Student: The target is the C-terminal region of ketopantoate reductase PanE/ApbA from the Terrabacteria group: MLNVGVNQTCMVYGTTYGGVINEEEPHRTFISAMREVIAVANAEGIALSEKELNMYVSLIASLQPDLMPSMAQDRINKKPCEVDAFSGKLIELAERHGLHVPVNRFLNRQAKEIESEYI

The starting nanobody, numbered sequentially along its chain, is: QVQLVESGGGLVQAGGSLRLSCAASRRTSSIVSMAWFRQAPGKEREFVAKITWPSGSTTYGDSVKGRFTISRDKGKNTVYLQMDSLKPEDTAVYYCAAGGFYRDSNSEGRFDYWGQGTQVTVSS

The two are predicted to dock like this:
Amino acid sequence: MLNVGVNQTCMVYGTTYGGVINEEEPHRTFISAMREVIAVANAEGIALSEKELNMYVSLIASLQPDLMPSMAQDRINKKPCEVDAFSGKLIELAERHGLHVPVNRFLNRQAKEIESEYI
Amino acid sequence: QVQLVESGGGLVQAGGSLRLSCAASRRTSSIVSMAWFRQAPGKEREFVAKITWPSGSTTYGDSVKGRFTISRDKGKNTVYLQMDSLKPEDTAVYYCAAGGFYRDSNSEGRFDYWGQGTQVTVSS
Repeated sequence: MLNVGVNQTCMVYGTTYGGVINEEEPHRTFISAMREVIAVANAEGIALSEKELNMYVSLIASLQPDLMPSMAQDRINKKPCEVDAFSGKLIELAERHGLHVPVNRFLNRQAKEIESEYI
Repeated sequence: QVQLVESGGGLVQAGGSLRLSCAASRRTSSIVSMAWFRQAPGKEREFVAKITWPSGSTTYGDSVKGRFTISRDKGKNTVYLQMDSLKPEDTAVYYCAAGGFYRDSNSEGRFDYWGQGTQVTVSS
């Protein structure tokens, strides 16, 4: 669940772990997407907070900055990715709880648009 | 790879307007940002404007802010530069540029693809 934000953001913006930490728009998008995940997780009875978000951000910042998560690699290789297995499930859960996840919806739409150009 | 084709350049009187277009040969899957740069005779290439393809976010160089507007039509893989209140100082060759990776930096080295340029001349 926590990997959804970094994977989609890096794919959509064509960036790396370093980029999602250090480049303004990808970073802002990544953080906002993760806060939506936390809200949905809490609605599902999973206790997550800003503490877990900060720990996860620190983990990503500790990775080699030029590395890419799997969805960003799939874009480079023009391979289908499992976007619905990640953000698609999150969006479904959010709808069940009446929660809005606009950043995850944006990332989902952009990832699908990118994939449609491979076919 | 990606080919960029500029159009819309020409001669205009000071205070006038022009609209430049740049069509990309490929769909957006290879492009994250598009930008305009310009180069006047004897000067280094200067950043004019950038649009982030997925979000539509825009950035402008200080010398054109408030006068120029960058926009996109994703369906046509085209970026536009609307140039209003033109000054003789805007005379330059205008280049379209595109990059496949997001960068905060607007330096020309951050863009992978370039058009051949279109001349804009503003007479006083």

All structures and binding effects here are computed predictions, not measurements. What does R103Y in the binder's CDR3 do?

Tutor: Predicted affinity falls sharply. Binder Arg103 only grazes target Glu23, yet with tyrosine there the nanobody cannot be placed reliably. So slight a contact does not explain the loss. The starting design remains our reference, the best design so far.

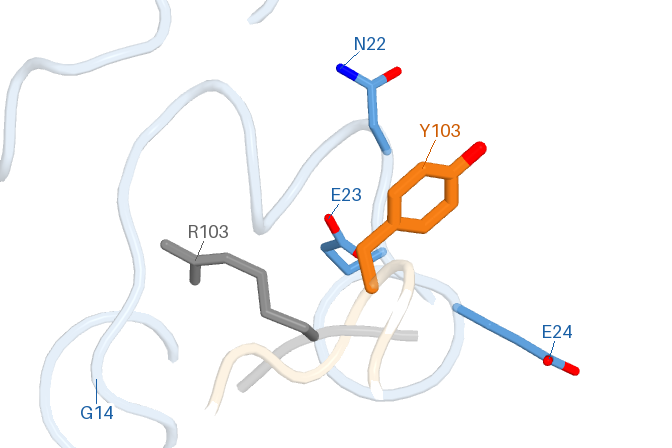
R103Y overlaid on the reference pose, with the old side chain gray, the new one orange, and target Gly14, Asn22, Glu23 and Glu24 blue. Here and below, any dashes link polar atoms that lie close in one sampled model; only those that persist from model to model count as bonds in the text.

Student: What about T52Y in CDR2?

Tutor: This candidate is far less likely to bind, by the model. Binder Thr52 rests against target Tyr13, whereas the mutant has no dependable binding position. The large ring may not fit there. Threonine stays.

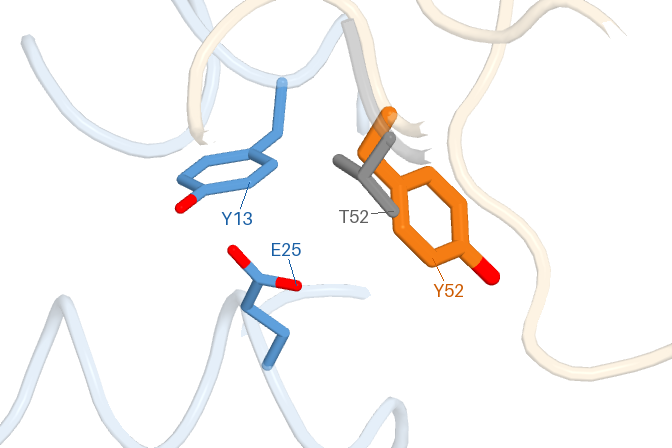
T52Y beside target Tyr13 and Glu25.

Student: How does Y102R in CDR3 fare?

Tutor: It is predicted to destabilize the complex severely, and is discarded. Binder Tyr102 lies against target Tyr13, Glu23, Glu25 and Pro26, and its backbone hydrogen bonds to that of Tyr13. With arginine, the docking becomes uncertain. A positive charge might seem suited to those glutamates, but the ring's broad surface probably matters more.

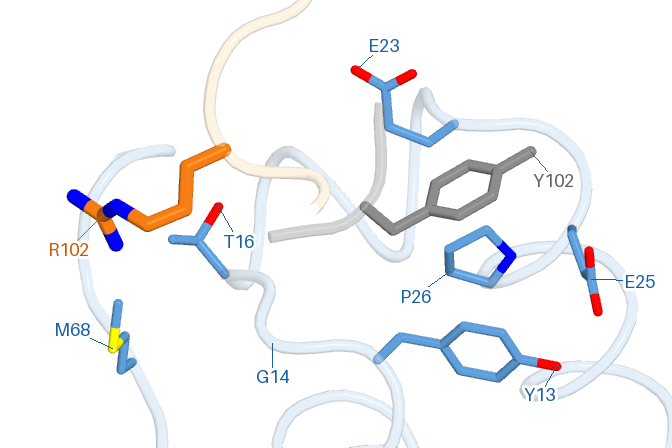
Y102R overlaid on the reference pose, near target Tyr13, Glu23, Glu25 and Pro26.

Student: And R27P in CDR1 together with R103Q in CDR3?

Tutor: Computed binding goes down, so neither is kept. Binder Arg27 leans on target Glu117, which proline hardly reaches, while Gln103 brushes target Glu23 much as arginine does. The reduced CDR1 contact could be responsible, but this candidate cannot separate the mutations.

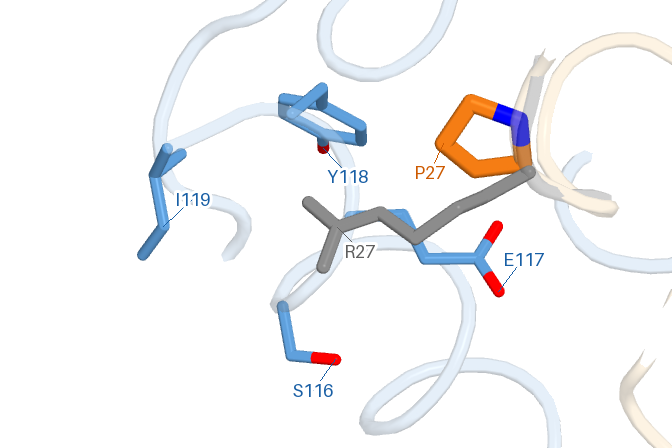
R27P near target Ser116, Glu117, Tyr118 and Ile119.

Student: What happens with V32I in CDR1?

Tutor: The modelled interaction gets weaker. Binder Val32 sits against target Tyr13. Isoleucine, one carbon larger, keeps that contact and also reaches target Arg75. The contacts give no clear cause, though they show that touching more of the target need not help. Valine stays.

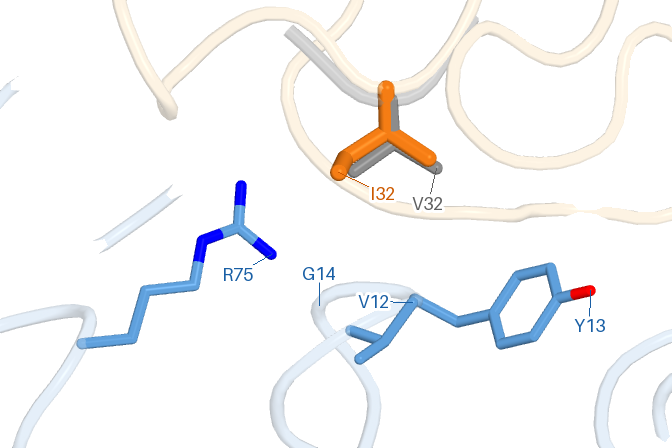
V32I among target Val12, Tyr13, Gly14 and Arg75.

Student: What does F101L do in CDR3?

Tutor: Predicted affinity falls. Binder Phe101 meets target Gly14 and Met68, while the smaller leucine meets only Gly14. Its shorter reach may be the cost, and the reference is unchanged.

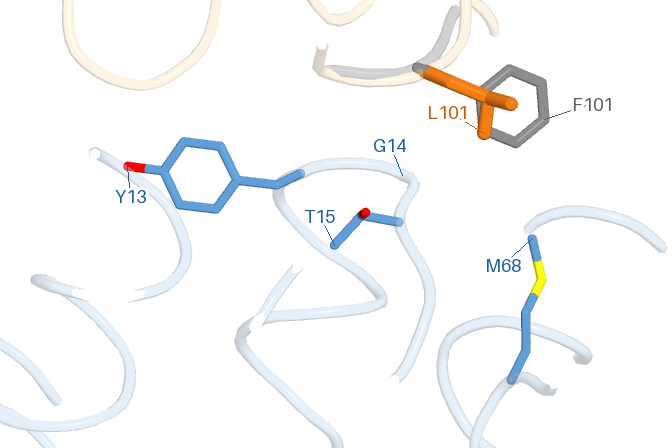
F101L beside target Tyr13, Gly14, Thr15 and Met68.

Student: How about S55T in CDR2?

Tutor: By the model, it is less likely to bind. Binder Ser55 hydrogen bonds to target Glu25. Threonine preserves that bond and adds packing against target Glu25 and Phe106, while the backbone of binder Gly100 gains a hydrogen bond to target Arg75. These apparent gains leave the decline unexplained. Serine is retained.

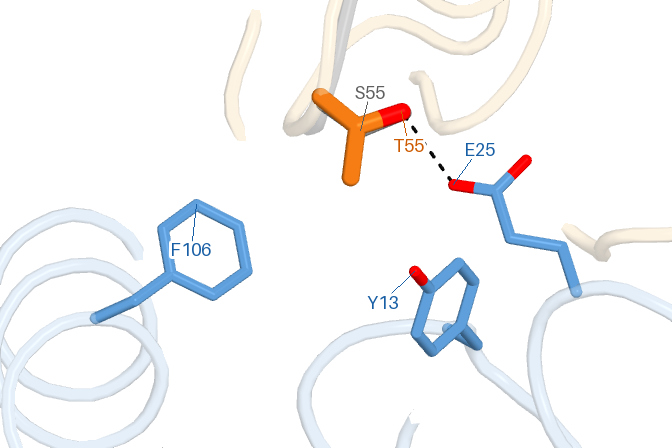
S55T with target Tyr13, Glu25 and Phe106.

Student: What comes of pairing Y102H with R103Y in CDR3?

Tutor: Computed binding drops steeply, and both are set aside. In the reference, binder Tyr102 spans the target patch around Tyr13 and Pro26, and Arg103 skims target Glu23. The candidate gives no trustworthy arrangement to compare. Since R103Y alone is already very damaging, histidine's share is unknown.

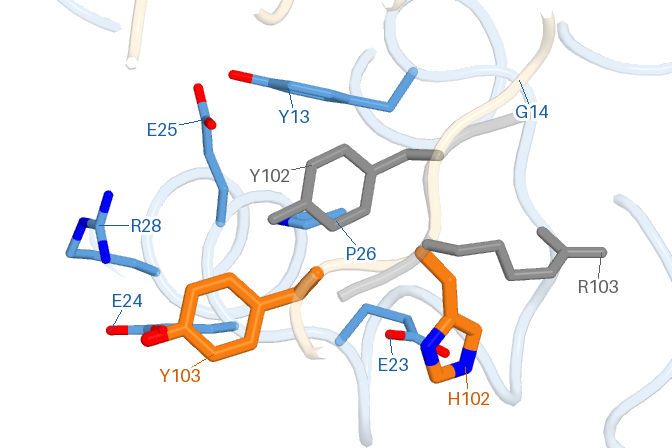
Y102H and R103Y overlaid on the reference pose, near target Tyr13, Glu23, Glu24, Glu25 and Pro26.

Student: And T52I in CDR2?

Tutor: Predicted affinity rises. Like threonine, binder Ile52 rests on target Tyr13, and binder Tyr102 gains a backbone-to-backbone hydrogen bond with target Gly14. Isoleucine keeps threonine's branched shape but replaces the hydroxyl with hydrocarbon, which plausibly suits an aromatic neighbour without tyrosine's bulk. This candidate becomes the reference.

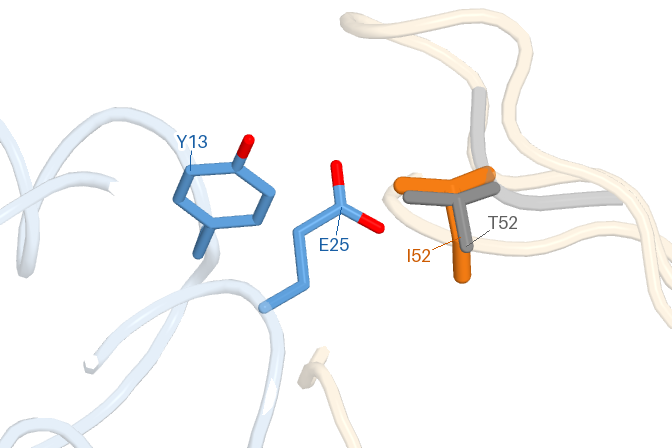
T52I beside target Tyr13 and Glu25.

Student: What does S57T do in the same loop?

Tutor: Computed binding is essentially unchanged. Both serine and threonine at binder position 57 hydrogen bond to target Glu25, so the extra methyl seems to matter little. The reference keeps Ser57.

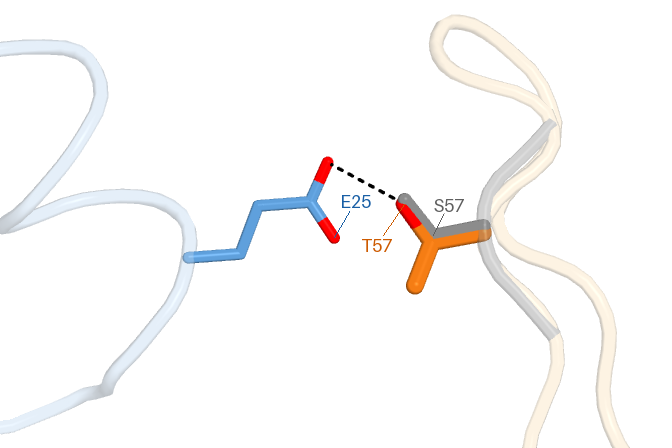
S57T next to target Glu25.

Student: How does D104R in CDR3 turn out?

Tutor: The modelled interaction gets much weaker. Binder Asp104 nestles against target Glu23 and Glu24 despite sharing their charge. Its backbone hydrogen bonds to Glu23, and its side chain to the backbone of Glu24. Arginine offers the opposite charge but yields no convincing complex, suggesting that local fit outweighs charge here. Aspartate stays.

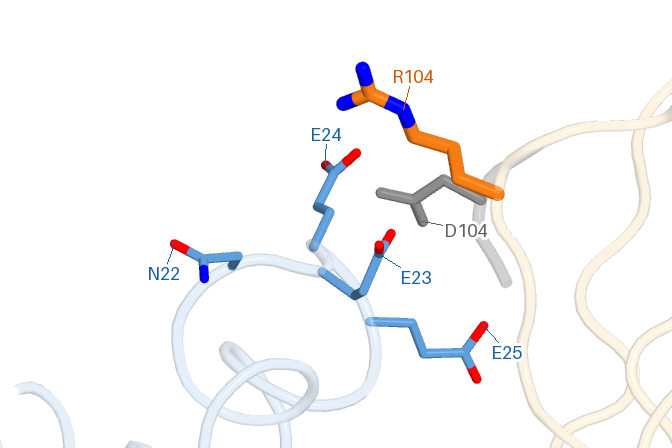
D104R near target Asn22, Glu23, Glu24 and Glu25.

Student: What about F101R, also in CDR3?

Tutor: It is predicted to stabilize the complex, and joins T52I in the reference. By this stage binder Phe101 packs only against target Gly14, and arginine does likewise. Two hydrogen bonds disappear, from binder Thr28 to target Glu117 and from binder Tyr102 to target Gly14, so the contacts do not explain the gain. Perhaps a long, positive side chain suits this generally acidic surface in a way leucine cannot.

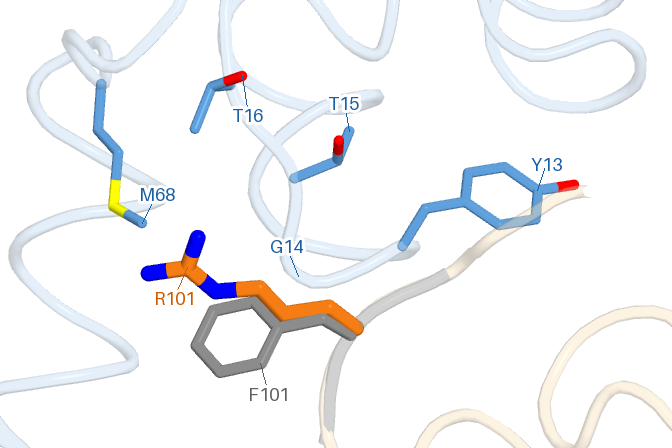
F101R beside target Tyr13, Gly14, Thr15, Thr16 and Met68.

Student: What happens with R27E in CDR1 plus G100S in CDR3?

Tutor: Computed binding goes up, and both mutations are carried forward. In the preceding design, binder Arg27 has no consistent partner, whereas Glu27 forms a salt bridge with target Lys78. Binder Gly100 lightly brushes target Tyr13, Gly14 and Arg75, and serine brushes only Gly14. The new charge pair is an appealing explanation, but neither mutation is tested alone.

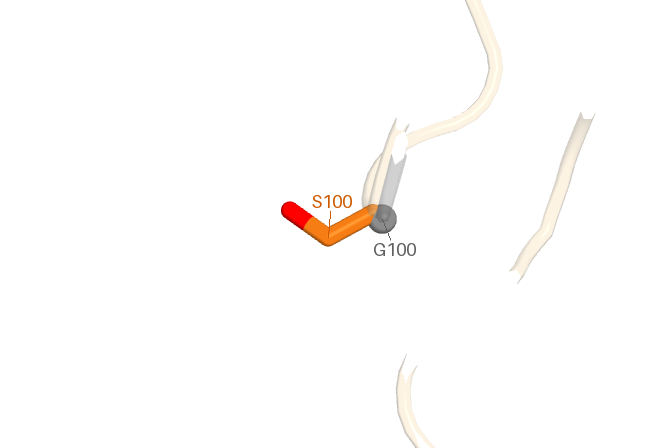
G100S, with no target residue close enough to be drawn.

Student: And P54H in CDR2 with R101T in CDR3?

Tutor: This candidate is much less likely to bind, by the model, and is dropped. Binder Pro54 fits against target Val12, Tyr13 and Gln110. Histidine loses Tyr13, although it adds target Ile114 and a hydrogen bond to Gln110. Meanwhile, binder Thr101 only skims target Tyr13, Gly14 and Thr15, giving up arginine's firmer contact with Gly14. Either change could contribute.

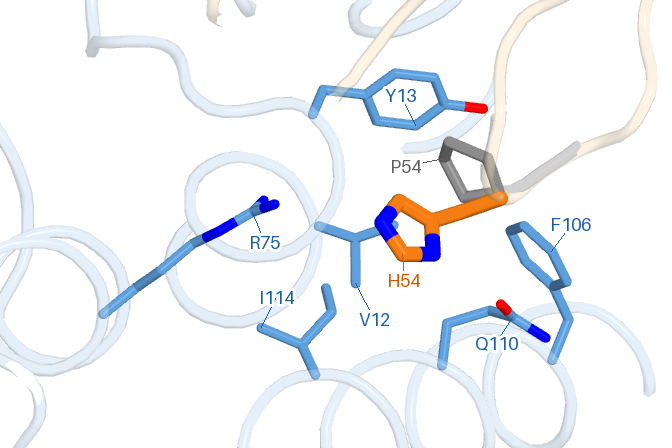
P54H among target Val12, Tyr13, Gln110 and Ile114.

Student: What does P54L do on its own?

Tutor: Predicted affinity falls a long way. Binder Leu54 touches target Gln110 and Ile114 but leaves Val12 and Tyr13. Binder Ile52 also loses Tyr13, though the backbone of binder Ser29 gains a hydrogen bond to target Glu117. Both replacements for proline lose Tyr13, so its compact, rigid ring may hold CDR2 against that residue. Proline stays.

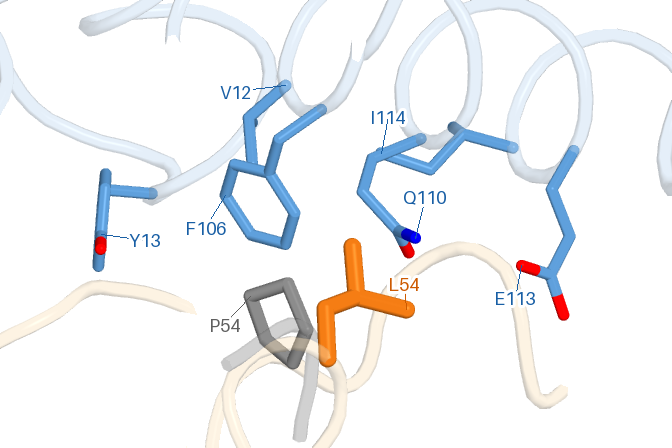
P54L among target Val12, Tyr13, Gln110 and Ile114.

Student: How does I52H in CDR2 fare?

Tutor: It is predicted to destabilize the complex greatly, so isoleucine remains. Histidine still contacts target Tyr13, but binder Pro54 no longer does, and binder Asp104 is no longer close to the like charge of target Glu24. Taken with T52Y, this suggests that aromatic rings fit poorly at position 52 and may displace their neighbours.

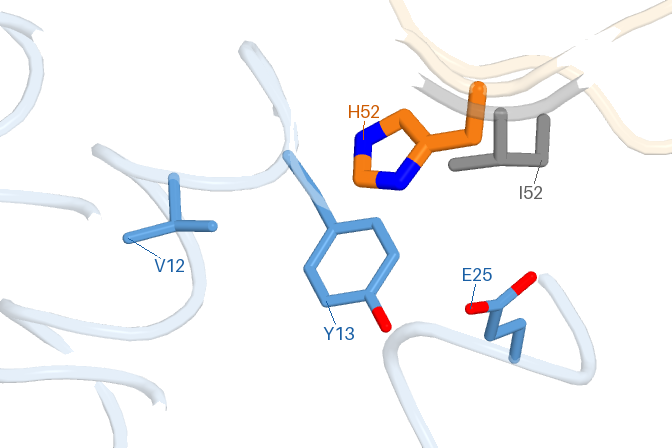
I52H beside target Val12, Tyr13 and Glu25.

Student: What about D104S in CDR3?

Tutor: The modelled interaction gets weaker, and the reference stands. Binder Ser104 avoids the charge repulsion, keeps the backbone hydrogen bond to target Glu23 and adds one from its side chain. However, it loses aspartate's packing against target Glu23 and Glu24 and the bond to the Glu24 backbone. Those contacts seem worth more than the repulsion costs.

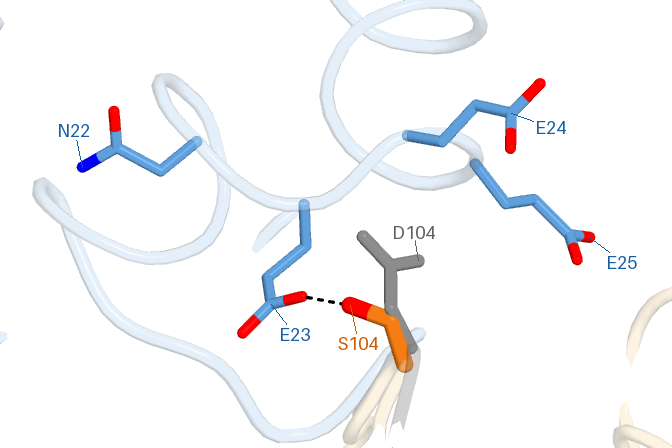
D104S near target Asn22, Glu23, Glu24 and Glu25.

Student: Which design comes out best overall?

Tutor: The one carrying R27E, T52I, G100S and F101R. Its predicted binding is far stronger than the starting design's, and its interface is modelled with confidence.

Its sequence is: QVQLVESGGGLVQAGGSLRLSCAASRETSSIVSMAWFRQAPGKEREFVAKIIWPSGSTTYGDSVKGRFTISRDKGKNTVYLQMDSLKPEDTAVYYCAAGSRYRDSNSEGRFDYWGQGTQVTVSS

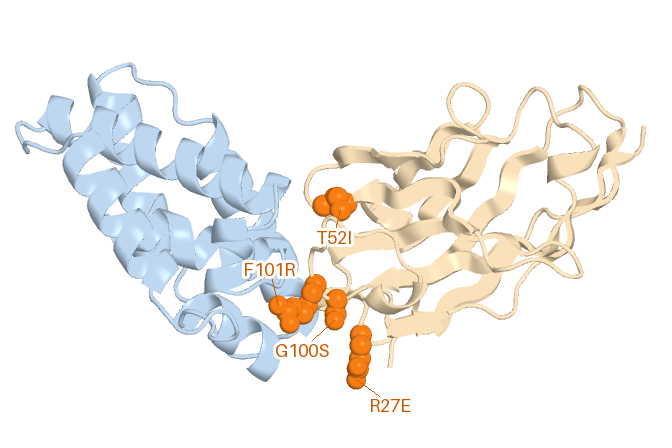
The whole final complex, with the target pale blue, the binder pale orange and the side chains that differ from the start as orange spheres.

Student: What does this target want from a binder?

Tutor: The predictions favor a close fit around target Tyr13. On the binder, that means small, nonpolar Val32, branched, nonpolar Ile52, rigid Pro54 and aromatic Tyr102, which also covers target Glu23, Glu25 and Pro26.

Polar contacts surround that core. The binder's small hydroxyl residues Ser55 and Ser57 bond to target Glu25, with threonine tolerated only at 57, and binder Asp104 holds target Glu23 and Glu24. Binder Ser29 meets target Arg75 and Glu117, and framework Lys74 meets target Gln110 and Glu113, though neither binder position is varied. The predictions also favor arginine at 101, against target Gly14, and the combination of Ser100 with Glu27, which pairs with target Lys78.

They argue against aromatic rings at 52, larger residues at 32 or 54, leucine at 101 and tyrosine at 103. They also disfavor arginine at 102 or 104 despite the nearby target glutamates, where shape and hydrogen bonding appear to count for more than opposite charge.